Substitutions in a minibinder against a Bacteroidales DUF695 domain

The binder covers a largely hydrophobic surface on a DUF695 domain-containing protein from Bacteroidales, formed by a helix, the following loop and an exposed strand edge. All structures and effects on binding described here are computed, and only experiments could confirm them.

Target sequence: MRLSDVWFTALSENESGQMITVYGRDELNEFTESGKFKERVEITWKYEGDGRGLPSDDLGEKMEAVEEALRKAMEKKDKLAILTGVYTGGGEKVWVFYTRTVRVFGERLNEALAPFELLPISIYTEMDPDWEEYKDMYEMKEWAVD

Starting binder, 69 residues: MTLEEILEKYNLDEDEVKFFYDFFETQPGAHLIGFYVYEDDEDDSYYLEAIWANDKGNMATWKRKLSPR

Predicted structure:
Amino acid sequence: MRLSDVWFTALSENESGQMITVYGRDELNEFTESGKFKERVEITWKYEGDGRGLPSDDLGEKMEAVEEALRKAMEKKDKLAILTGVYTGGGEKVWVFYTRTVRVFGERLNEALAPFELLPISIYTEMDPDWEEYKDMYEMKEWAVD
Amino acid sequence: MTLEEILEKYNLDEDEVKFFYDFFETQPGAHLIGFYVYEDDEDDSYYLEAIWANDKGNMATWKRKLSPR
């Protein structure tokens, strides 16, 4: 199975009317159909946003470094987990992964984040064997911006 | 339900609880400040939640939704 690096960008709104940028991963059919990635992990980083609910440039650079560390840890060796979507806006950033196992995901998360001090992240996990979150997010592709 | 009854219903054992309890152990200066099992009033699901902090006041959490077996 080859992991795509094809993404789309869509715009959405939260309940308060604030703009949410959705960065969704495309061409994942082999992974969604494999039945191997049954657990969803949502990593949320809440921050004090600017007037548009976006992170500062410095915080954004740190978040990009964290994202790169996570993708390297989860996707490069054995595709333990797949980053499927990134939501930014309303004073929070959310990374969504689907993983083969939350236990190993947690071990790699700790290793990947060891160079950073304790980040103010909230991790939510639950079973999602049918990729319901991804399917709901993917519907936004019809509204994608180029 | 008691904690023991919840863990049996959701097929969790000591190793699963220890993993969740120790999750952020390798982060520099981090220590566990709370561990909870509770029911969300909105959907009646049970959750495990661990809260970690460091000496700088940064806090991280892991919340896992339990699914009956």
């Amino acid at each position: 199975m080859r992991l795509s690096d094809v993404w789309f960008t869509a715009l959405s709104e939260n309940e308060s009317g604030q703009m949410i940028t959705v960065y969704g991963r495309d061409e994942l059919n082999e992974f969604t159909e494999s039945g191997k990635f049954k657990e969803r992990v949502e990593i949320t980083w809440k921050y004090e946003g600017d007037g548009r609910g976006l992170p500062s440039d410095d915080l954004g650079e740190k978040m990009e470094a964290v994202e790169e560390a996570l993708r390297k840890a989860m996707e490069k060796k054995d595709k333990l987990a797949i980053l499927t979507g990134v939501y930014t806006g309303g004073g929070e950033k959310v990374w969504v992964f689907y993983t083969r196992t939350v236990r190993v995901f947690g071990e790699r998360l700790n290793e990947a984040l060891a160079p950073f001090e304790l980040l103010p992240i909230s991790i939510y996990t639950e079973m999602d064997p049918d990729w319901e979150e991804y399917k709901d997010m993917y519907e936004m592709k019809e509204w994608a911006v180029d | 339900m008691t904690l023991e009854e919840i863990l049996e219903k959701y097929n969790l054992d000591e190793d699963e609880v220890k993993f969740f309890y120790d999750f952020f152990e390798t982060q520099p200066g981090a220590h566990l400040i709370g561990f909870y099992v509770y029911e969300d009033d909105e959907d009646d699901s049970y959750y495990l939640e661990a809260i970690w902090a460091n000496d700088k006041g940064n806090m991280a959490t892991w919340k896992r939704k339990l699914s009956p077996r």

The binder lays its second helix against the target helix and pairs its third strand with the backbone of target Ile121, Ile123 and Thr125. Each candidate is made from the current lead and compared with it.

Candidate 1. Q27W and N58M replace two polar binder residues. Gln27, in a loop, hydrogen-bonds to the backbone of target Asn110 and touches Leu113 and Leu118, while Asn58, in the third strand, bonds to the target Leu118 backbone. The pair is predicted to be tolerated, without a gain, and the starting design remains the lead. Trp27 contacts target Leu113, Glu117 and Leu118, and Met58 contacts Leu118, Leu119 and Pro120. Added packing may just offset the lost hydrogen bonds.

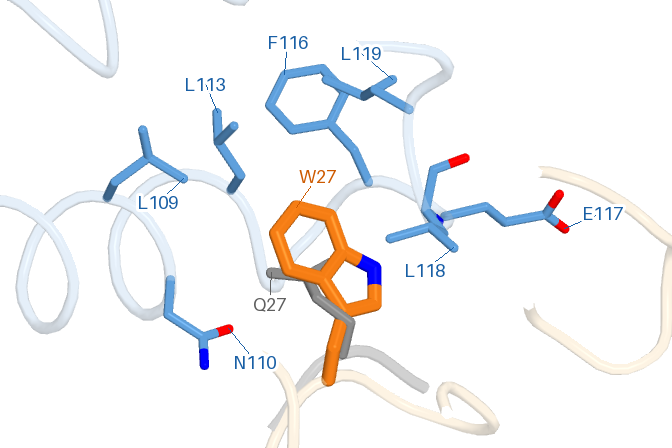
Q27W near target Leu113, Glu117 and Leu118, with the old side chain gray, the new one orange and target residues blue. Each close-up shows one of several predicted models, with close polar atoms joined by dashes; the text goes by what most predictions agree on, which may be fewer bonds.

Candidate 2. N58T alone replaces the binder asparagine that bonds to the target Leu118 backbone. The modelled interface improves, and this becomes the current lead. Thr58 gives up that bond and packs against target Leu118 and Pro120. Its branched side chain probably suits both the strand and these nonpolar neighbors.

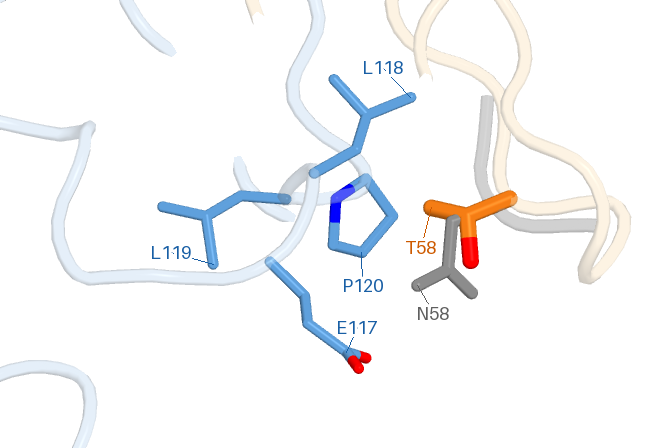
N58T beside target Leu118, Leu119 and Pro120.

Candidate 3. E39Y changes a glutamate in the binder's first strand that has no steady target contact. It is favored by the calculation and carried forward. Tyr39 has no steady contact either, and although binder Phe19 now touches target Gly106, the contacts do not really explain the gain.

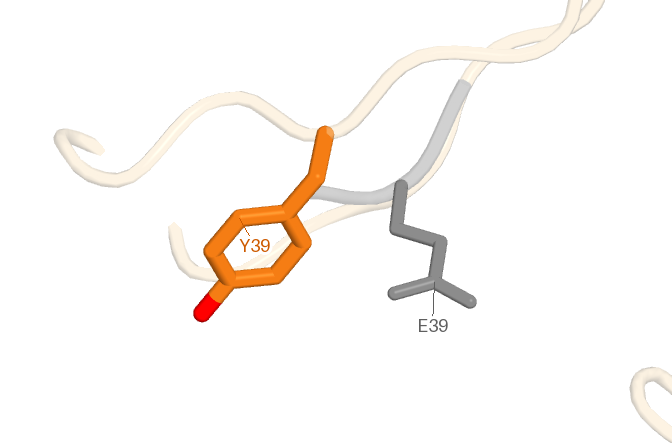
E39Y, with no target residue close enough to be drawn.

Candidate 4. Q27K replaces binder Gln27, which in the current lead only grazes target Asn110, Leu113 and the adjoining loop. The substitution is predicted to be advantageous and is kept. Lys27 hydrogen-bonds to the backbones of target Leu113 and Phe116 and lies against Glu117 and Leu118. Its amine plausibly caps carbonyls exposed where the target helix ends.

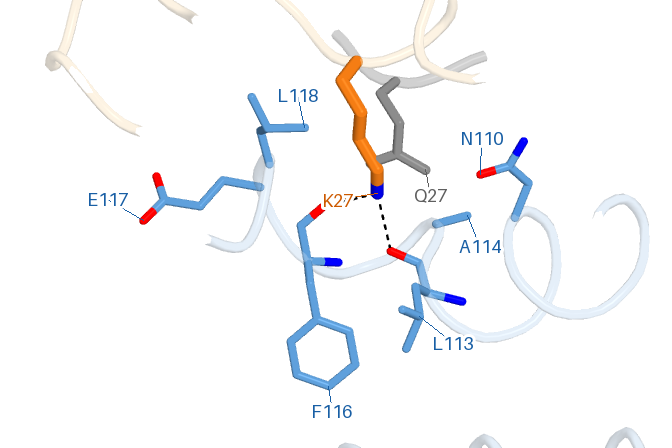
Q27K among target Leu113, Phe116, Glu117 and Leu118.

Candidate 5. W62F shrinks a third-strand binder residue that touches target Val102, Gly106, Ile123 and Thr125 and hydrogen-bonds to Thr125. The modelled interface deteriorates sharply, so Trp62 stays. Phe62 reaches only Ile123 and Thr125, and binder Phe23 loses its hold on target Gly106 and its backbone bond to Asn110. Losing the ring's reach and its polar NH may both matter in this lead.

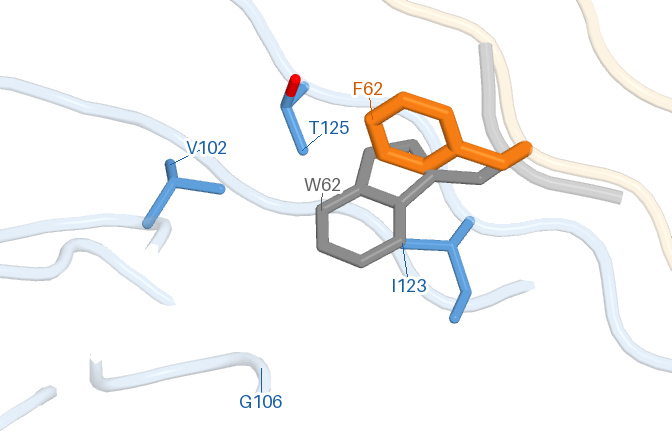
W62F with target Val102, Gly106, Ile123 and Thr125.

Candidate 6. D15H and F23Y both alter the binder's second helix. Asp15 brushes target Arg103, while Phe23 packs against Gly106, Leu109 and Asn110 and makes a backbone bond to Asn110. The pair is computed to be strongly unfavorable and is dropped. His15 rests on target Arg103, and Tyr23 contacts Leu109, Asn110 and Leu113 without the backbone bond. A hydroxyl may fit poorly among these leucines, but the two effects cannot be separated.

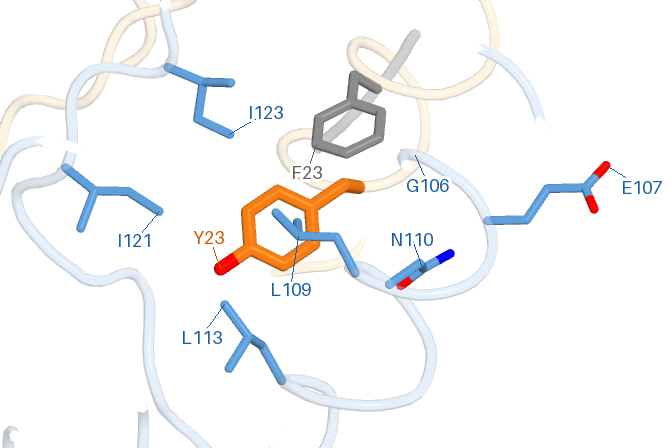
F23Y near target Gly106, Leu109, Asn110 and Leu113.

Candidate 7. F19P replaces a binder helix residue lying on target Arg103 and Gly106. T61S trims a strand residue that pairs with the backbone of target Ile121 and Ile123 and bonds to Ser122. This candidate ranks higher and takes the lead. Both new residues keep their predecessors' contacts. Binder Asp15 and Glu16 now touch target Arg103 and Val102 respectively, while Phe23 loses Gly106 and Trp62 loses Val102. The helix may have settled differently, though neither substitution can be credited alone.

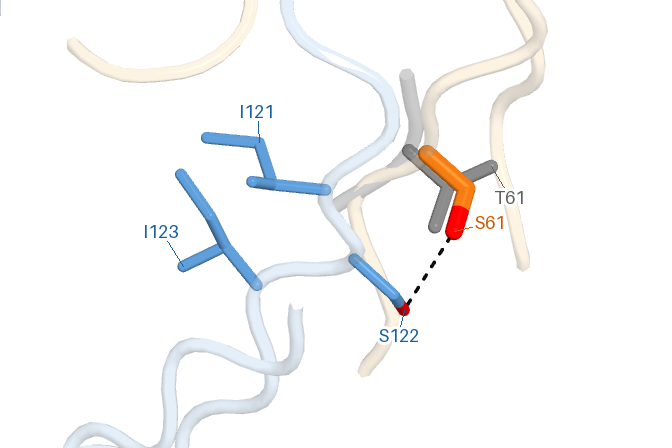
T61S alongside target Ile121, Ser122 and Ile123.

Candidate 8. S67Y enlarges a loop residue near the binder's C-terminus that has no steady target contact. The calculation is indifferent, and the lead is unchanged. Tyr67 only skims target Glu126 and Met127, probably too loosely to contribute.

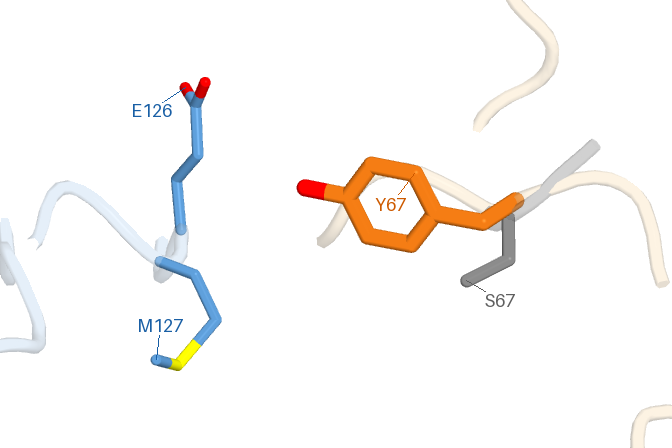
S67Y near target Glu126 and Met127.

Candidate 9. F20L alters a binder helix residue that now packs against target Val102, Phe105, Gly106, Leu109, Ile123 and Thr125. It is predicted to be severely damaging, and Phe20 is retained. Leu20 makes no steady target contact. Leucine is hydrophobic too, but apparently cannot fill the groove between the target's helix and strand as the ring does.

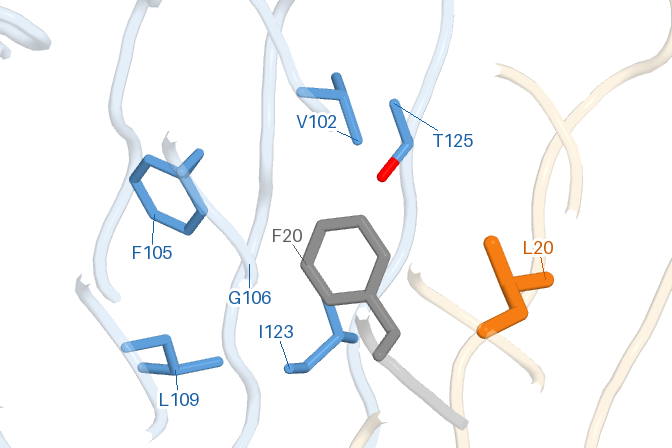
F20L amid target Val102, Phe105, Gly106, Leu109, Ile123 and Thr125.

Candidate 10. A53K adds a charge in the binder's second strand, where alanine just reaches target Leu118. It ranks level with the current lead and is not adopted. Lys53 is equally marginal to the interface, which likely explains the lack of effect.

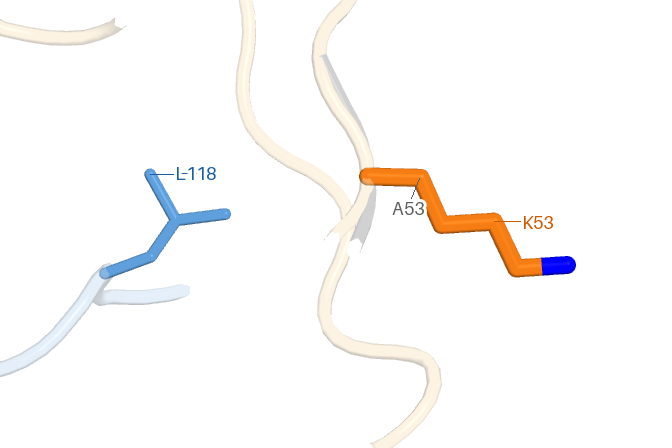
A53K near target Leu118.

Candidate 11. W62H and S67Y are made together. Binder Trp62 by now packs only against target Ile123, and Ser67 has no steady partner. The combination is computed to be favorable and becomes the current lead. His62 keeps the Ile123 contact, while Tyr67 packs against target Met127 and bonds to its backbone. Binder Arg64 gains a salt bridge to target Glu39 and a hydrogen bond to Thr125. Since S67Y alone was neutral, His62 seems to contribute, alone or with the tyrosine. Unlike phenylalanine it is polar, and the tryptophan it replaces had already lost most of its contacts.

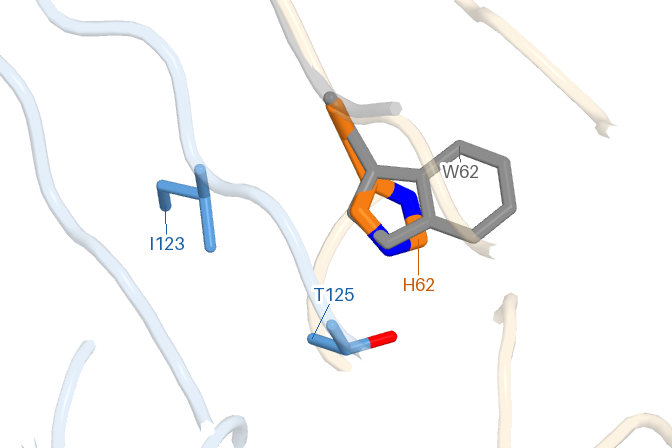
W62H beside target Ile123 and Thr125.

Candidate 12. D15R reverses the charge of the binder residue lying against target Arg103. It is disfavored by the calculation and set aside. Arg15 still touches Arg103, but binder Arg64 loses its bonds to target Glu39 and Thr125. Repulsion between Arg15 and Arg103 is a plausible cause.

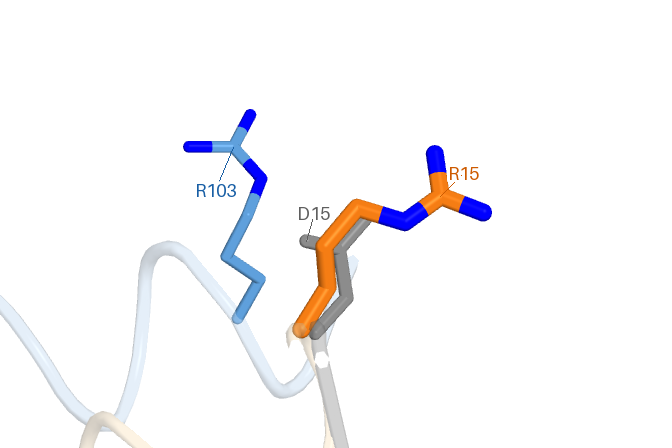
D15R next to target Arg103.

Candidate 13. I6V changes a residue of the binder's first helix with no steady target contact. F23L replaces a ring that now touches target Leu109, Asn110, Leu113, Ile121 and Ile123. The pair ranks far lower and is discarded. Val6 remains off the interface, while Leu23 keeps the target helix contacts but misses both strand isoleucines, making it the likelier cause.

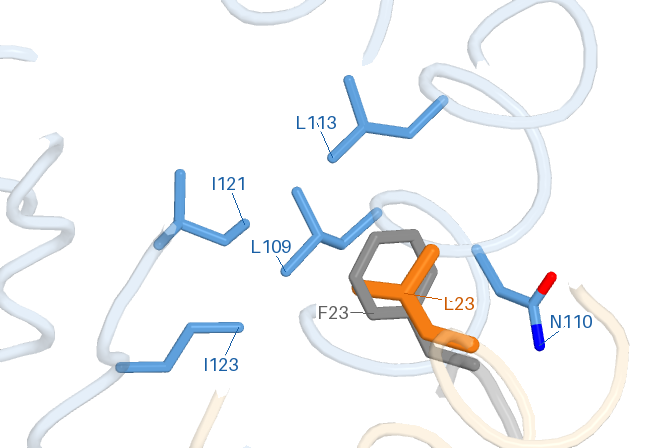
F23L with target Leu109, Asn110, Leu113, Ile121 and Ile123.

Candidate 14. M59Y alters a third-strand binder residue in glancing contact with target Leu119, Pro120 and Ile121. The modelled interface deteriorates, so Met59 stays. Tyr59 engages these residues no better, and binder Phe23 loses target Ile121. The local contacts offer no clear reason.

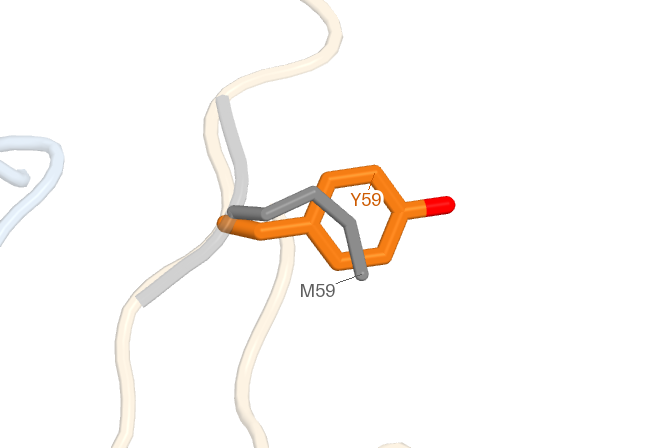
M59Y, with no target residue near enough to be drawn.

Candidate 15. D15G removes the binder side chain on target Arg103, and Y47W enlarges a second-strand ring resting on target Tyr124. The calculation disfavors the pair, and the lead stands. Trp47 keeps the Tyr124 contact, Gly15 only grazes target Val102 and Arg103, and binder Arg64 loses its target contacts. Glycine may loosen the helix and forfeit attraction to Arg103, although Trp47 could also be responsible.

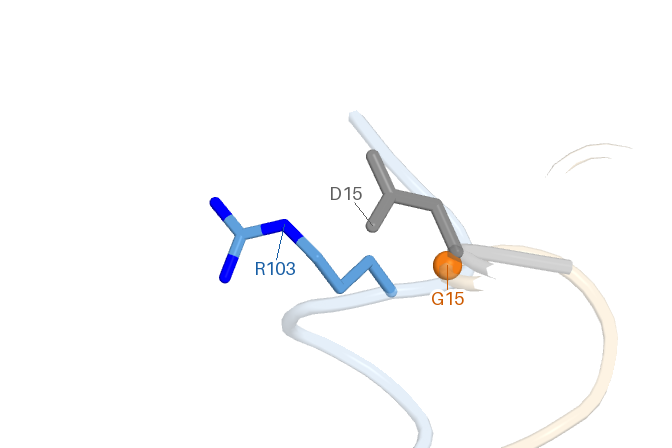
D15G near target Arg103.

Candidate 16. F23L, now alone, replaces the binder ring spanning target Leu109, Asn110, Leu113, Ile121 and Ile123. It is predicted to be highly damaging and is not kept. Leu23 again misses Ile121 and Ile123, and binder Arg64 loses its bonds to target Glu39 and Thr125. This substitution is enough to account for the decline in candidate 13, probably because leucine cannot bridge helix and strand.

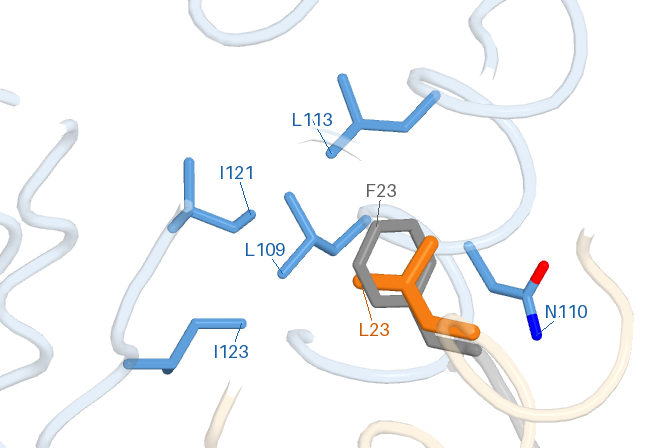
F23L facing target Leu109, Leu113, Ile121 and Ile123.

The best design overall is candidate 11, carrying F19P, Q27K, E39Y, N58T, T61S, W62H and S67Y. It ranks far above the start, and its interface is predicted with confidence.

Final binder: MTLEEILEKYNLDEDEVKPFYDFFETKPGAHLIGFYVYYDDEDDSYYLEAIWANDKGTMASHKRKLYPR

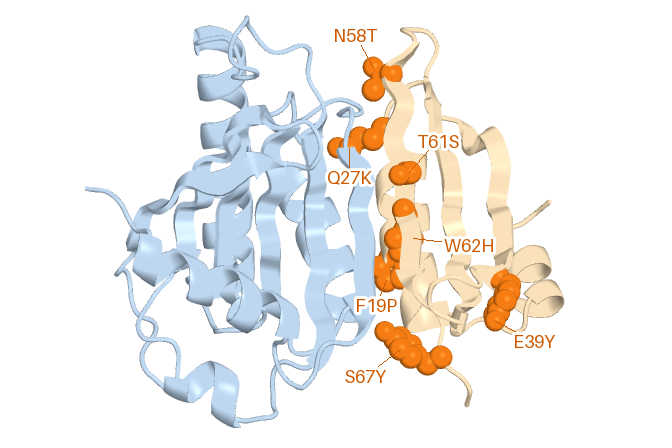
The final complex, with the target pale blue, the binder pale orange and side chains that differ from the start as orange spheres.

The predictions favor phenylalanines at binder positions 20 and 23, filling the groove between the target's helix and strand, with Phe24 alongside on target Leu118, Ile121 and Ile123. At the target loop they favor Lys27 for the backbone of Leu113 and Phe116, and a compact Thr58 against Leu118 and Pro120. Binder residues 61, 63 and 65 maintain backbone pairing along the target strand. The preferred model adds His62 with Tyr67, which reaches target Met127, and a positive Arg64 facing target Glu39, while keeping an acidic Asp15 beside target Arg103.

The calculations argue against leucine at binder position 20 or 23, arginine at 15 and tyrosine at 59, and against phenylalanine at 62 where tryptophan reaches the target helix. Tyrosine at 23 and glycine at 15 are also suspect, though each was tried only with another substitution.